The starting design was a 68-residue minibinder that laid two helices against a DUF7000 domain-containing protein, covering a proline-rich loop and a neighboring helix. Every structure and binding outcome described here was computed, not measured.

Target sequence: MNLDPALLETYRTLLQTTDLQKAYQEFIRLFRFLRNELERQLPDFRFQSGITENAMDYAYFSFTNPALKEKGLKLVVVFDHKKFRLEVWLSGVNRTAQCRWAEHWSACPPPMELTQNPSHTDFVVRLPVETDLCDGNKTVAAVGEATEQLFQILAF

Starting binder sequence: MSEEEKKEKREELEEALAFFEKQMKKIEKKYAGKGEDGAKEFRAEVAKLMAFKKFILKKNFGIDLDEQ

Backbone model:
């Protein structure tokens, strides 16, 4: 297997001549702050230890409570690097739960998005989060509100 | 907000309203013909749907259904 020389050169140039590495580290500081603040504000939830980074594709952390766990569900805060956007996902804990809940709801109100392919996506329902990412407290509040909205869909 | 963004927001609102109208019709069909025996459950399901609709419309579209 050979690397694409143009992509490798792009990566080297960005690392050496821009603030890319520092900017990524600053974002990760924000995302860790977000996880820690949500954990403090949601004491009835059990959170994933730390955050997960994934090759600048998604960064995420998951959390659940007894009501969600009984239903085979969890919540996930996701940052999509390419879209440069936070989302909150309601996800199945396994493929069986994922497919069952996607079929059960069959639709959801915008701006919520129901997966069109539950066997191949990692969310059942997702909700984009609109916020000023530079403001950590506004970001925590916006993610909390999105979490609350997603939790409401469980009544149906 | 650009004209394109305003159009997208109106379309999103219309889709949300259509979703809630469809859910209301499903509840009405579920309890059709059940008379008094289903009335309490019907009212409970309608109340839950309307609470959800109110929440979504307020949070995402700035519409407060309690205001006239």
């Amino acid at each position: 297997m050979n690397l694409d020389p143009a992509l490798l050169e792009t990566y080297r140039t960005l690392l050496q001549t821009t603030d890319l590495q520092k900017a990524y580290q600053e974002f990760i500081r924000l995302f860790r702050f977000l996880r820690n603040e949500l954990e403090r504000q949601l004491p009835d939830f059990r959170f994933q230890s730390g955050i997960t980074e994934n090759a600048m594709d998604y960064a995420y952390f998951s959390f659940t409570n007894p009501a969600l766990k009984e239903k085979g569900l969890k919540l996930v805060v996701v940052f999509d690097h390419k879209k440069f956007r936070l989302e909150v996902w309601l996800s199945g804990v396994n493929r069986t739960a994922q497919c069952r809940w996607a079929e059960h709801w069959s639709a959801c109100p915008p701006p919520m998005e129901l997966t069109q392919n539950p066997s191949h996506t990692d969310f059942v329902v997702r909700l984009p989060v609109e916020t000023d990412l530079c403001d950590g407290n506004k970001t925590v509040a916006a993610v909390g509100e999105a979490t609350e909205q997603l939790f409401q869909i469980l009544a149906f | 907000m650009s004209e394109e963004e305003k159009k997208e927001k109106r379309e999103e609102l219309e889709e949300a309203l259509a979703f809630f109208e469809k859910q209301m019709k499903k509840i009405e069909k579920k309890y059709a013909g059940k008379g008094e025996d289903g009335a309490k459950e019907f009212r409970a399901e309608v109340a839950k749907l309307m609470a959800f609709k109110k929440f979504i419309l307020k949070k995402n579209f700035g519409i407060d259904l309690d205001e006239q």

On the binder's first helix, E12, E15, F19 and F20 lined the target loop from A107 to P111. On its second helix, F52 lay among the target's P109, M112, Q152, I153 and F156, while L49 also met F156. Binder F55 rested on the target helix, and N60 reached both helix and loop. Throughout, residues numbered above 100 are the target's and the rest are the binder's. The baseline means the best design so far.

The first variant carried N60Y, and predicted affinity increased. The asparagine had touched target P111 and hydrogen-bonded to Q149. Tyrosine gave up that bond but stayed against P111, where its broad ring may have suited the proline better. Elsewhere, binder F55 traded E148 for E145, and E12 lost P111. This variant became the baseline.

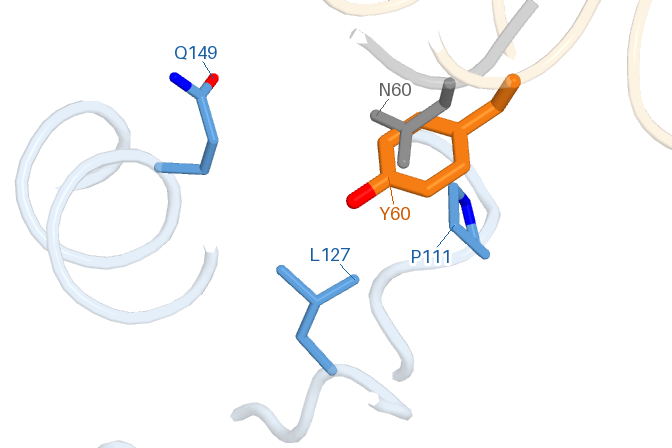
N60Y, with the old side chain in gray, the new one in orange, and target P111, L127 and Q149 in blue. Each close-up shows one of several predicted models, with close polar atoms joined by dashes; the description keeps to bonds found in a majority of the models.

A16L was computed to be strongly unfavorable. The alanine had only grazed target P109 and P110, and with leucine the binder could not be placed reliably. There may have been too little room beside the loop for a larger side chain, so alanine stayed.

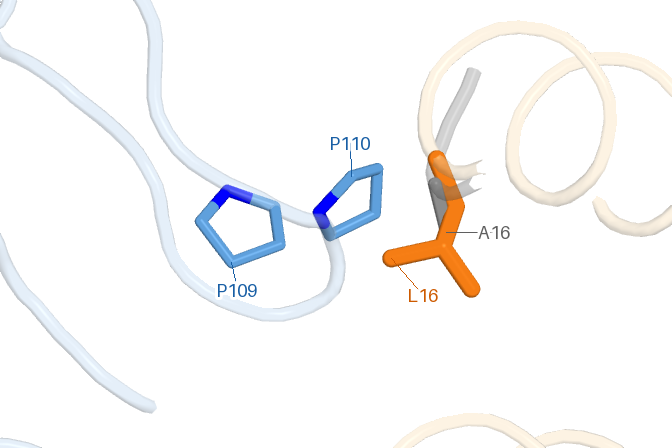
A16L beside target P109 and P110.

With F61L, predicted affinity decreased. The binder's phenylalanine had made only marginal contact with target P110, yet its replacement left the binding arrangement uncertain. So light a contact did not explain the loss, and the change was dropped.

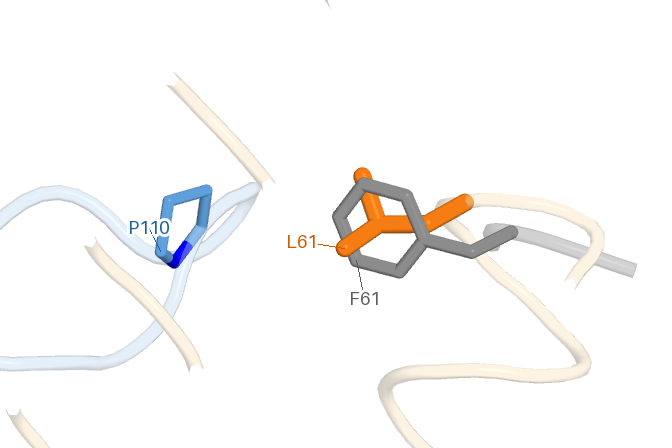
F61L near target P110.

Combining F19M with F61W lowered predicted affinity sharply. Binder F19 had covered target A107, C108 and P109, while F61 sat at the fringe of P110. The variant gave no dependable model of the complex, and either change could have been responsible. Neither was kept.

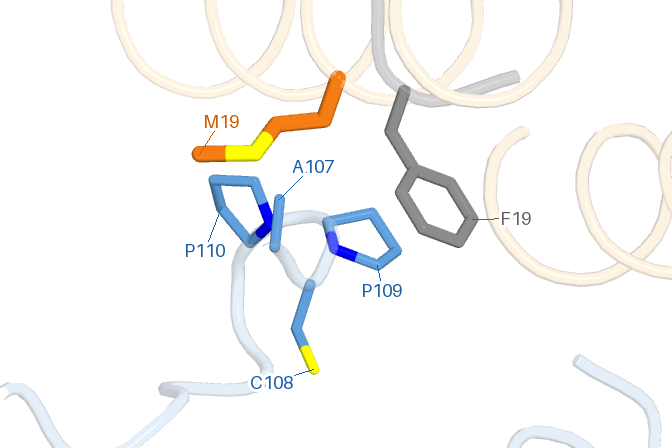
F19M with target A107, C108, P109 and P110.

The pair F19W and F20Q left predicted affinity about the same. Tryptophan retained the loop contacts, hydrogen-bonded to the backbone of target A107 and reached F156, and binder K59 gained contact with E145. Glutamine, however, lost the hold that F20 had on P109. Gains and losses may have cancelled, and the baseline stood.

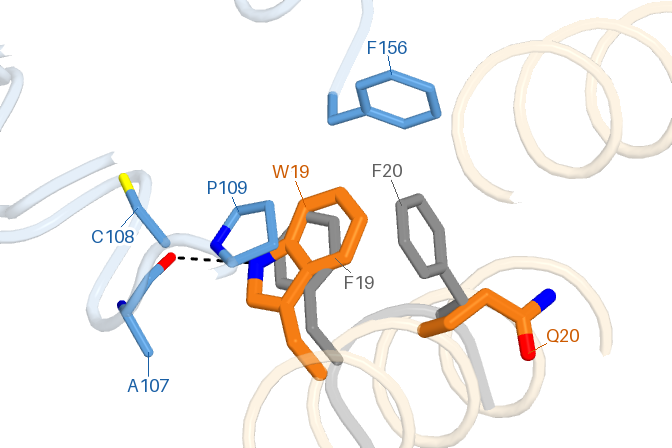
F19W and F20Q with target A107, C108, P109 and F156.

K59R was computed to be unfavorable. Both lysine and arginine formed a salt bridge with target E145, so the contacts offered no clear reason. Preserving the charge was not enough to preserve the outcome, and lysine remained.

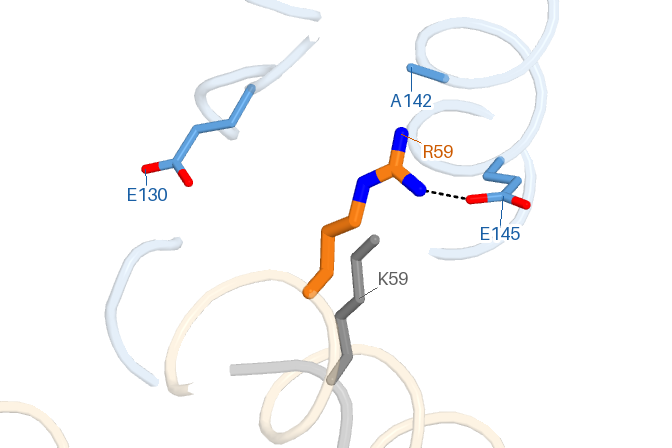
K59R with target E130, A142 and E145.

When E12Q and K48R were made together, predicted affinity increased. Glutamine lay against target P110 as glutamate had, but without the charge. Lysine had just brushed target F156, whereas arginine settled against A155. A neutral neighbor for the proline or the added contact could each have helped, and both changes entered the baseline.

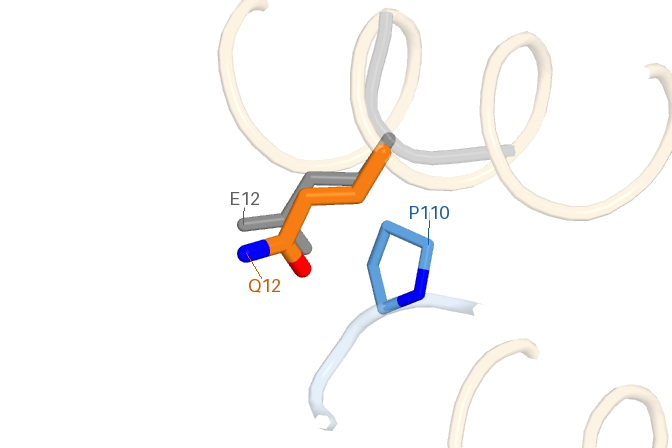
E12Q beside target P110.

The next variant joined E15I to F19V, and its predicted affinity decreased. Isoleucine preserved the contact with target P110. Valine still met C108 and P109 but no longer reached A107, suggesting that a short side chain covered too little of the loop, although the pairing left the cause open. Both changes were discarded.

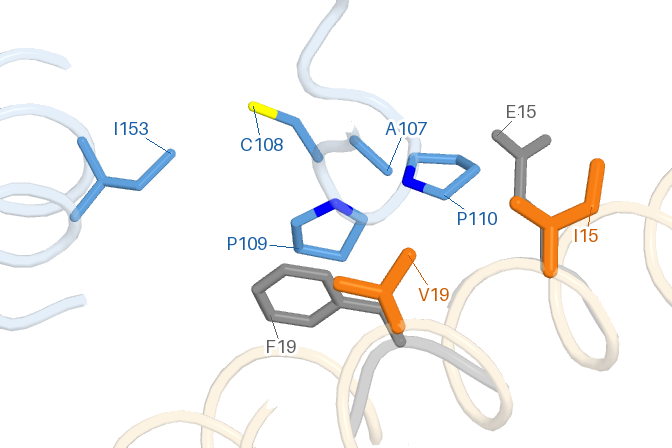
F19V and E15I with target A107 to P110 and I153.

Q12R with F55S made no appreciable difference to predicted affinity. Position 12 stayed against target P110, while serine replaced the phenylalanine's contacts along E145 and Q149 with a hydrogen bond to Q149. Binder F52 gained contact with I153, and Q23 lost contact with F156. These exchanges may have balanced out, and the baseline was retained.

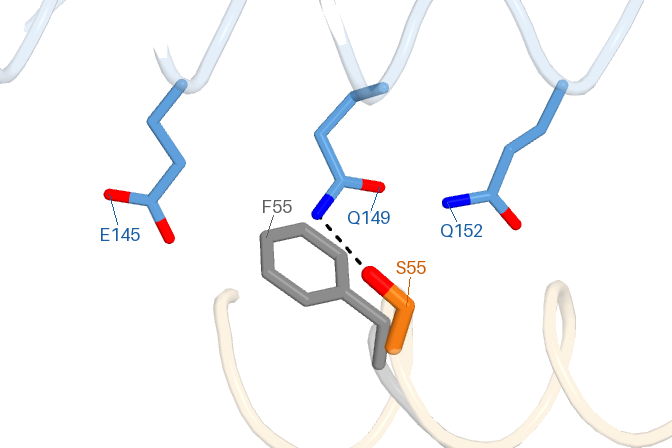
F55S with target E145, Q149 and Q152.

For Y60F, predicted affinity decreased steeply. The ring still lay on target P111 and even added L127, so the contacts did not account for the drop. Because the two side chains differ only by a hydroxyl, that group presumably mattered, perhaps by suiting partly polar surroundings. Tyrosine was kept.

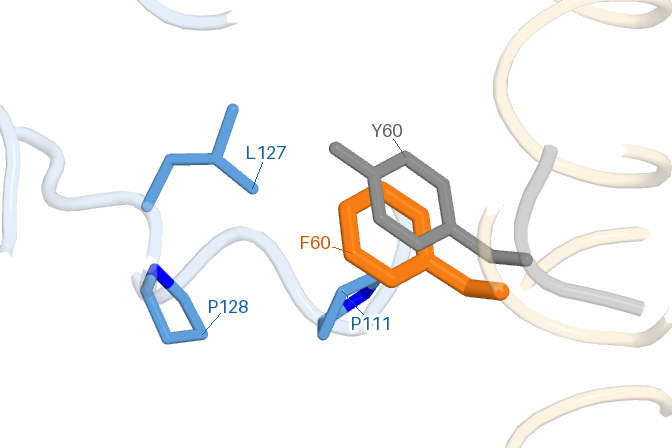
Y60F with target P111, L127 and P128.

Together, F20S and L49V were computed to be unfavorable. Serine lost the contact with target P109, while the shorter valine still touched F156. Binder Y60 gained contact and a hydrogen bond with Q149, and F55 parted from E145. Thinner hydrophobic cover at either changed position was a plausible cause, and the variant was set aside.

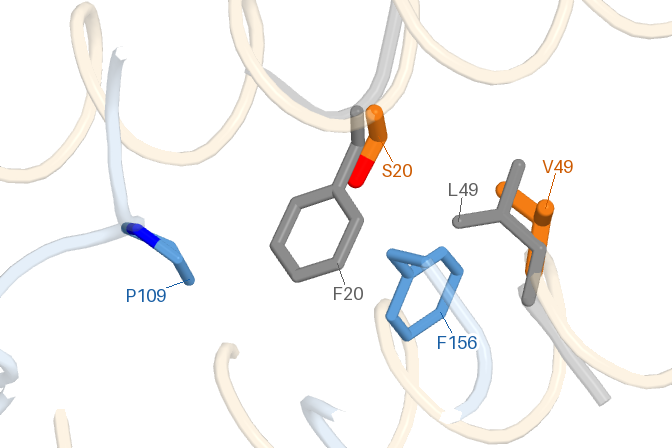
L49V and F20S with target P109 and F156.

K7A was computed to be roughly neutral. Neither lysine nor alanine at this position on the binder's first helix engaged the target consistently, which fit the result. The change was not adopted.

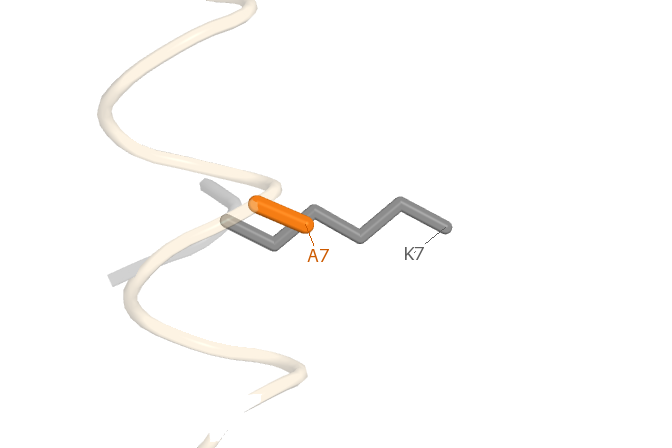
K7A, with no target residue close enough to be drawn.

F19W on its own increased predicted affinity. Like phenylalanine, tryptophan covered target A107, C108 and P109, but its larger ring system extended to I153 and F156. It also hydrogen-bonded to the A107 backbone, something an indole NH allows and a phenyl ring cannot offer. This suggested that F20Q had masked a benefit in the earlier pairing, though the baseline had since changed. W19 was carried forward.

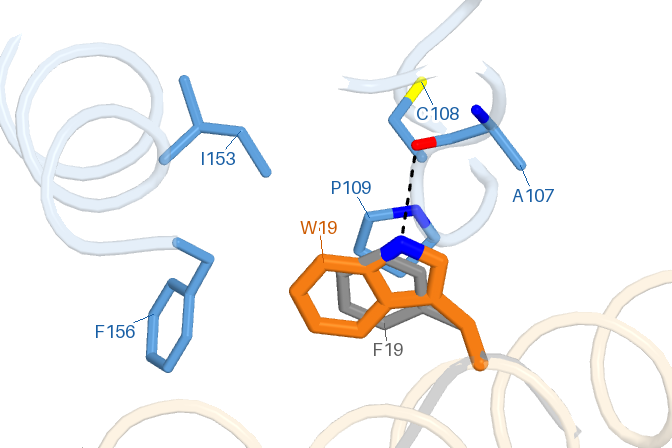
F19W with target A107, C108, P109, I153 and F156.

A variant bearing F55S and I56L was computed to be favorable. Serine again exchanged the ring's contacts on the target helix for a hydrogen bond to Q149. Isoleucine had only skimmed P110 and Q149, whereas leucine, which branches farther from the backbone, nestled against P109. Binder Y60 also gained L127 and Q149. A polar group facing the helix and a better hydrophobic fit to the loop were both plausible benefits, but neither change was tested alone. Both joined the baseline.

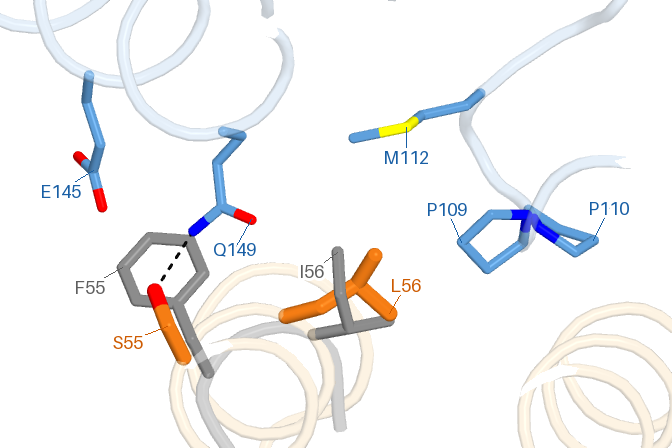
F55S and I56L with target P109, P110, M112, E145 and Q149.

W19V plus L56Q brought a large decrease in predicted affinity. Valine still touched target A107, C108 and P109 but lost the backbone hydrogen bond and the reach to I153 and F156. Glutamine made only glancing contact with P109, M112 and Q149, and binder Y60 lost L127. Both changes probably weakened the nonpolar cluster around P109, and neither was retained.

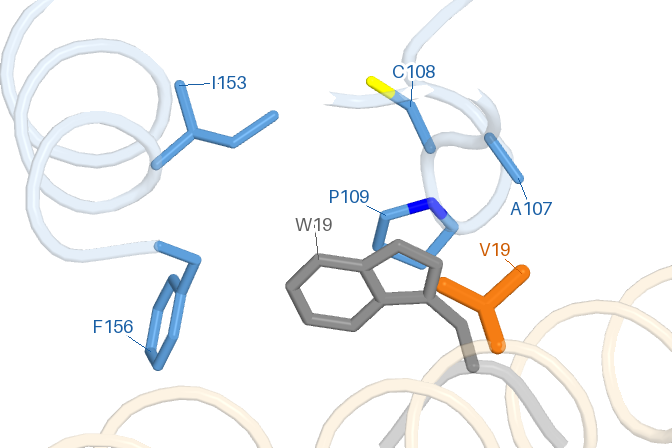
W19V with target A107, C108, P109, I153 and F156.

After K59T, predicted affinity held about steady. The salt bridge to target E145 gave way to close contact with that residue and hydrogen bonds to both E145 and Q149. Binder F52 and the S55 backbone also engaged Q149, while Y60 left it and hydrogen-bonded to the P128 backbone. The new network may have made up for the lost charge pair, but the baseline kept lysine.

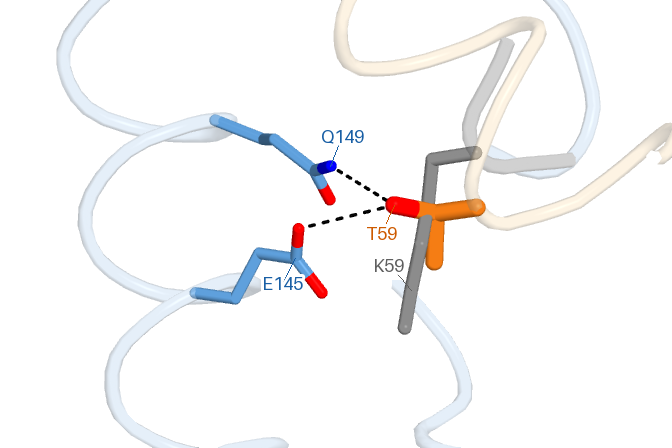
K59T with target E145 and Q149.

E15I alone was computed to have little effect and was not taken up. Glutamate and isoleucine both rested against target P110. This pointed to F19V as the likelier cause of the loss when the two were paired, although that was on an earlier baseline.

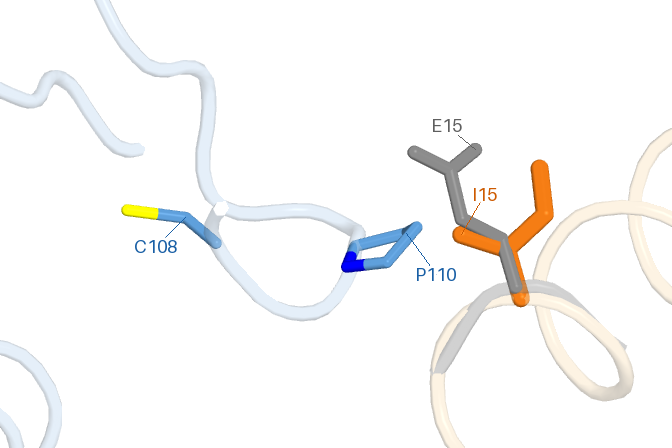
E15I with target C108 and P110.

The best design overall carried E12Q, F19W, K48R, F55S, I56L and N60Y. Its predicted affinity was far above that of the start, and its interface was modelled with confidence.

Final binder sequence: MSEEEKKEKREQLEEALAWFEKQMKKIEKKYAGKGEDGAKEFRAEVARLMAFKKSLLKKYFGIDLDEQ

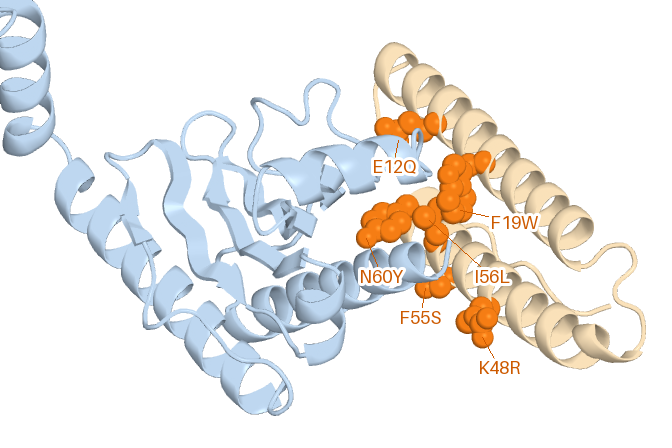
The whole final complex, with the target in pale blue, the binder in pale orange and the side chains that differ from the start as orange spheres.

Against this target, the predictions favored a binder that covered the proline-rich loop and nearby I153 and F156 with well-fitted hydrophobic side chains. The clearest preferences were tryptophan at binder position 19, spanning that surface and bonding to the A107 backbone, and tyrosine at 60, beside P111, L127 and Q149. F20, L49, F52 and L56 completed the nonpolar face, though F52 was never varied and the others changed only in pairs. Toward target E145 and Q149, polar partners fitted: serine at 55, and lysine or threonine at 59. Q12 and R48 were favorable as a pair, while position 15 accepted glutamate or isoleucine.

The predictions argued against leucine at 16 or 61, arginine at 59 and phenylalanine at 60. They also disfavored combinations that removed the aromatic ring at 19 or shrank both 20 and 49. Even beside the main interface, where A16 and F61 scarcely met the target, they favored keeping the original side chains over the replacements tried.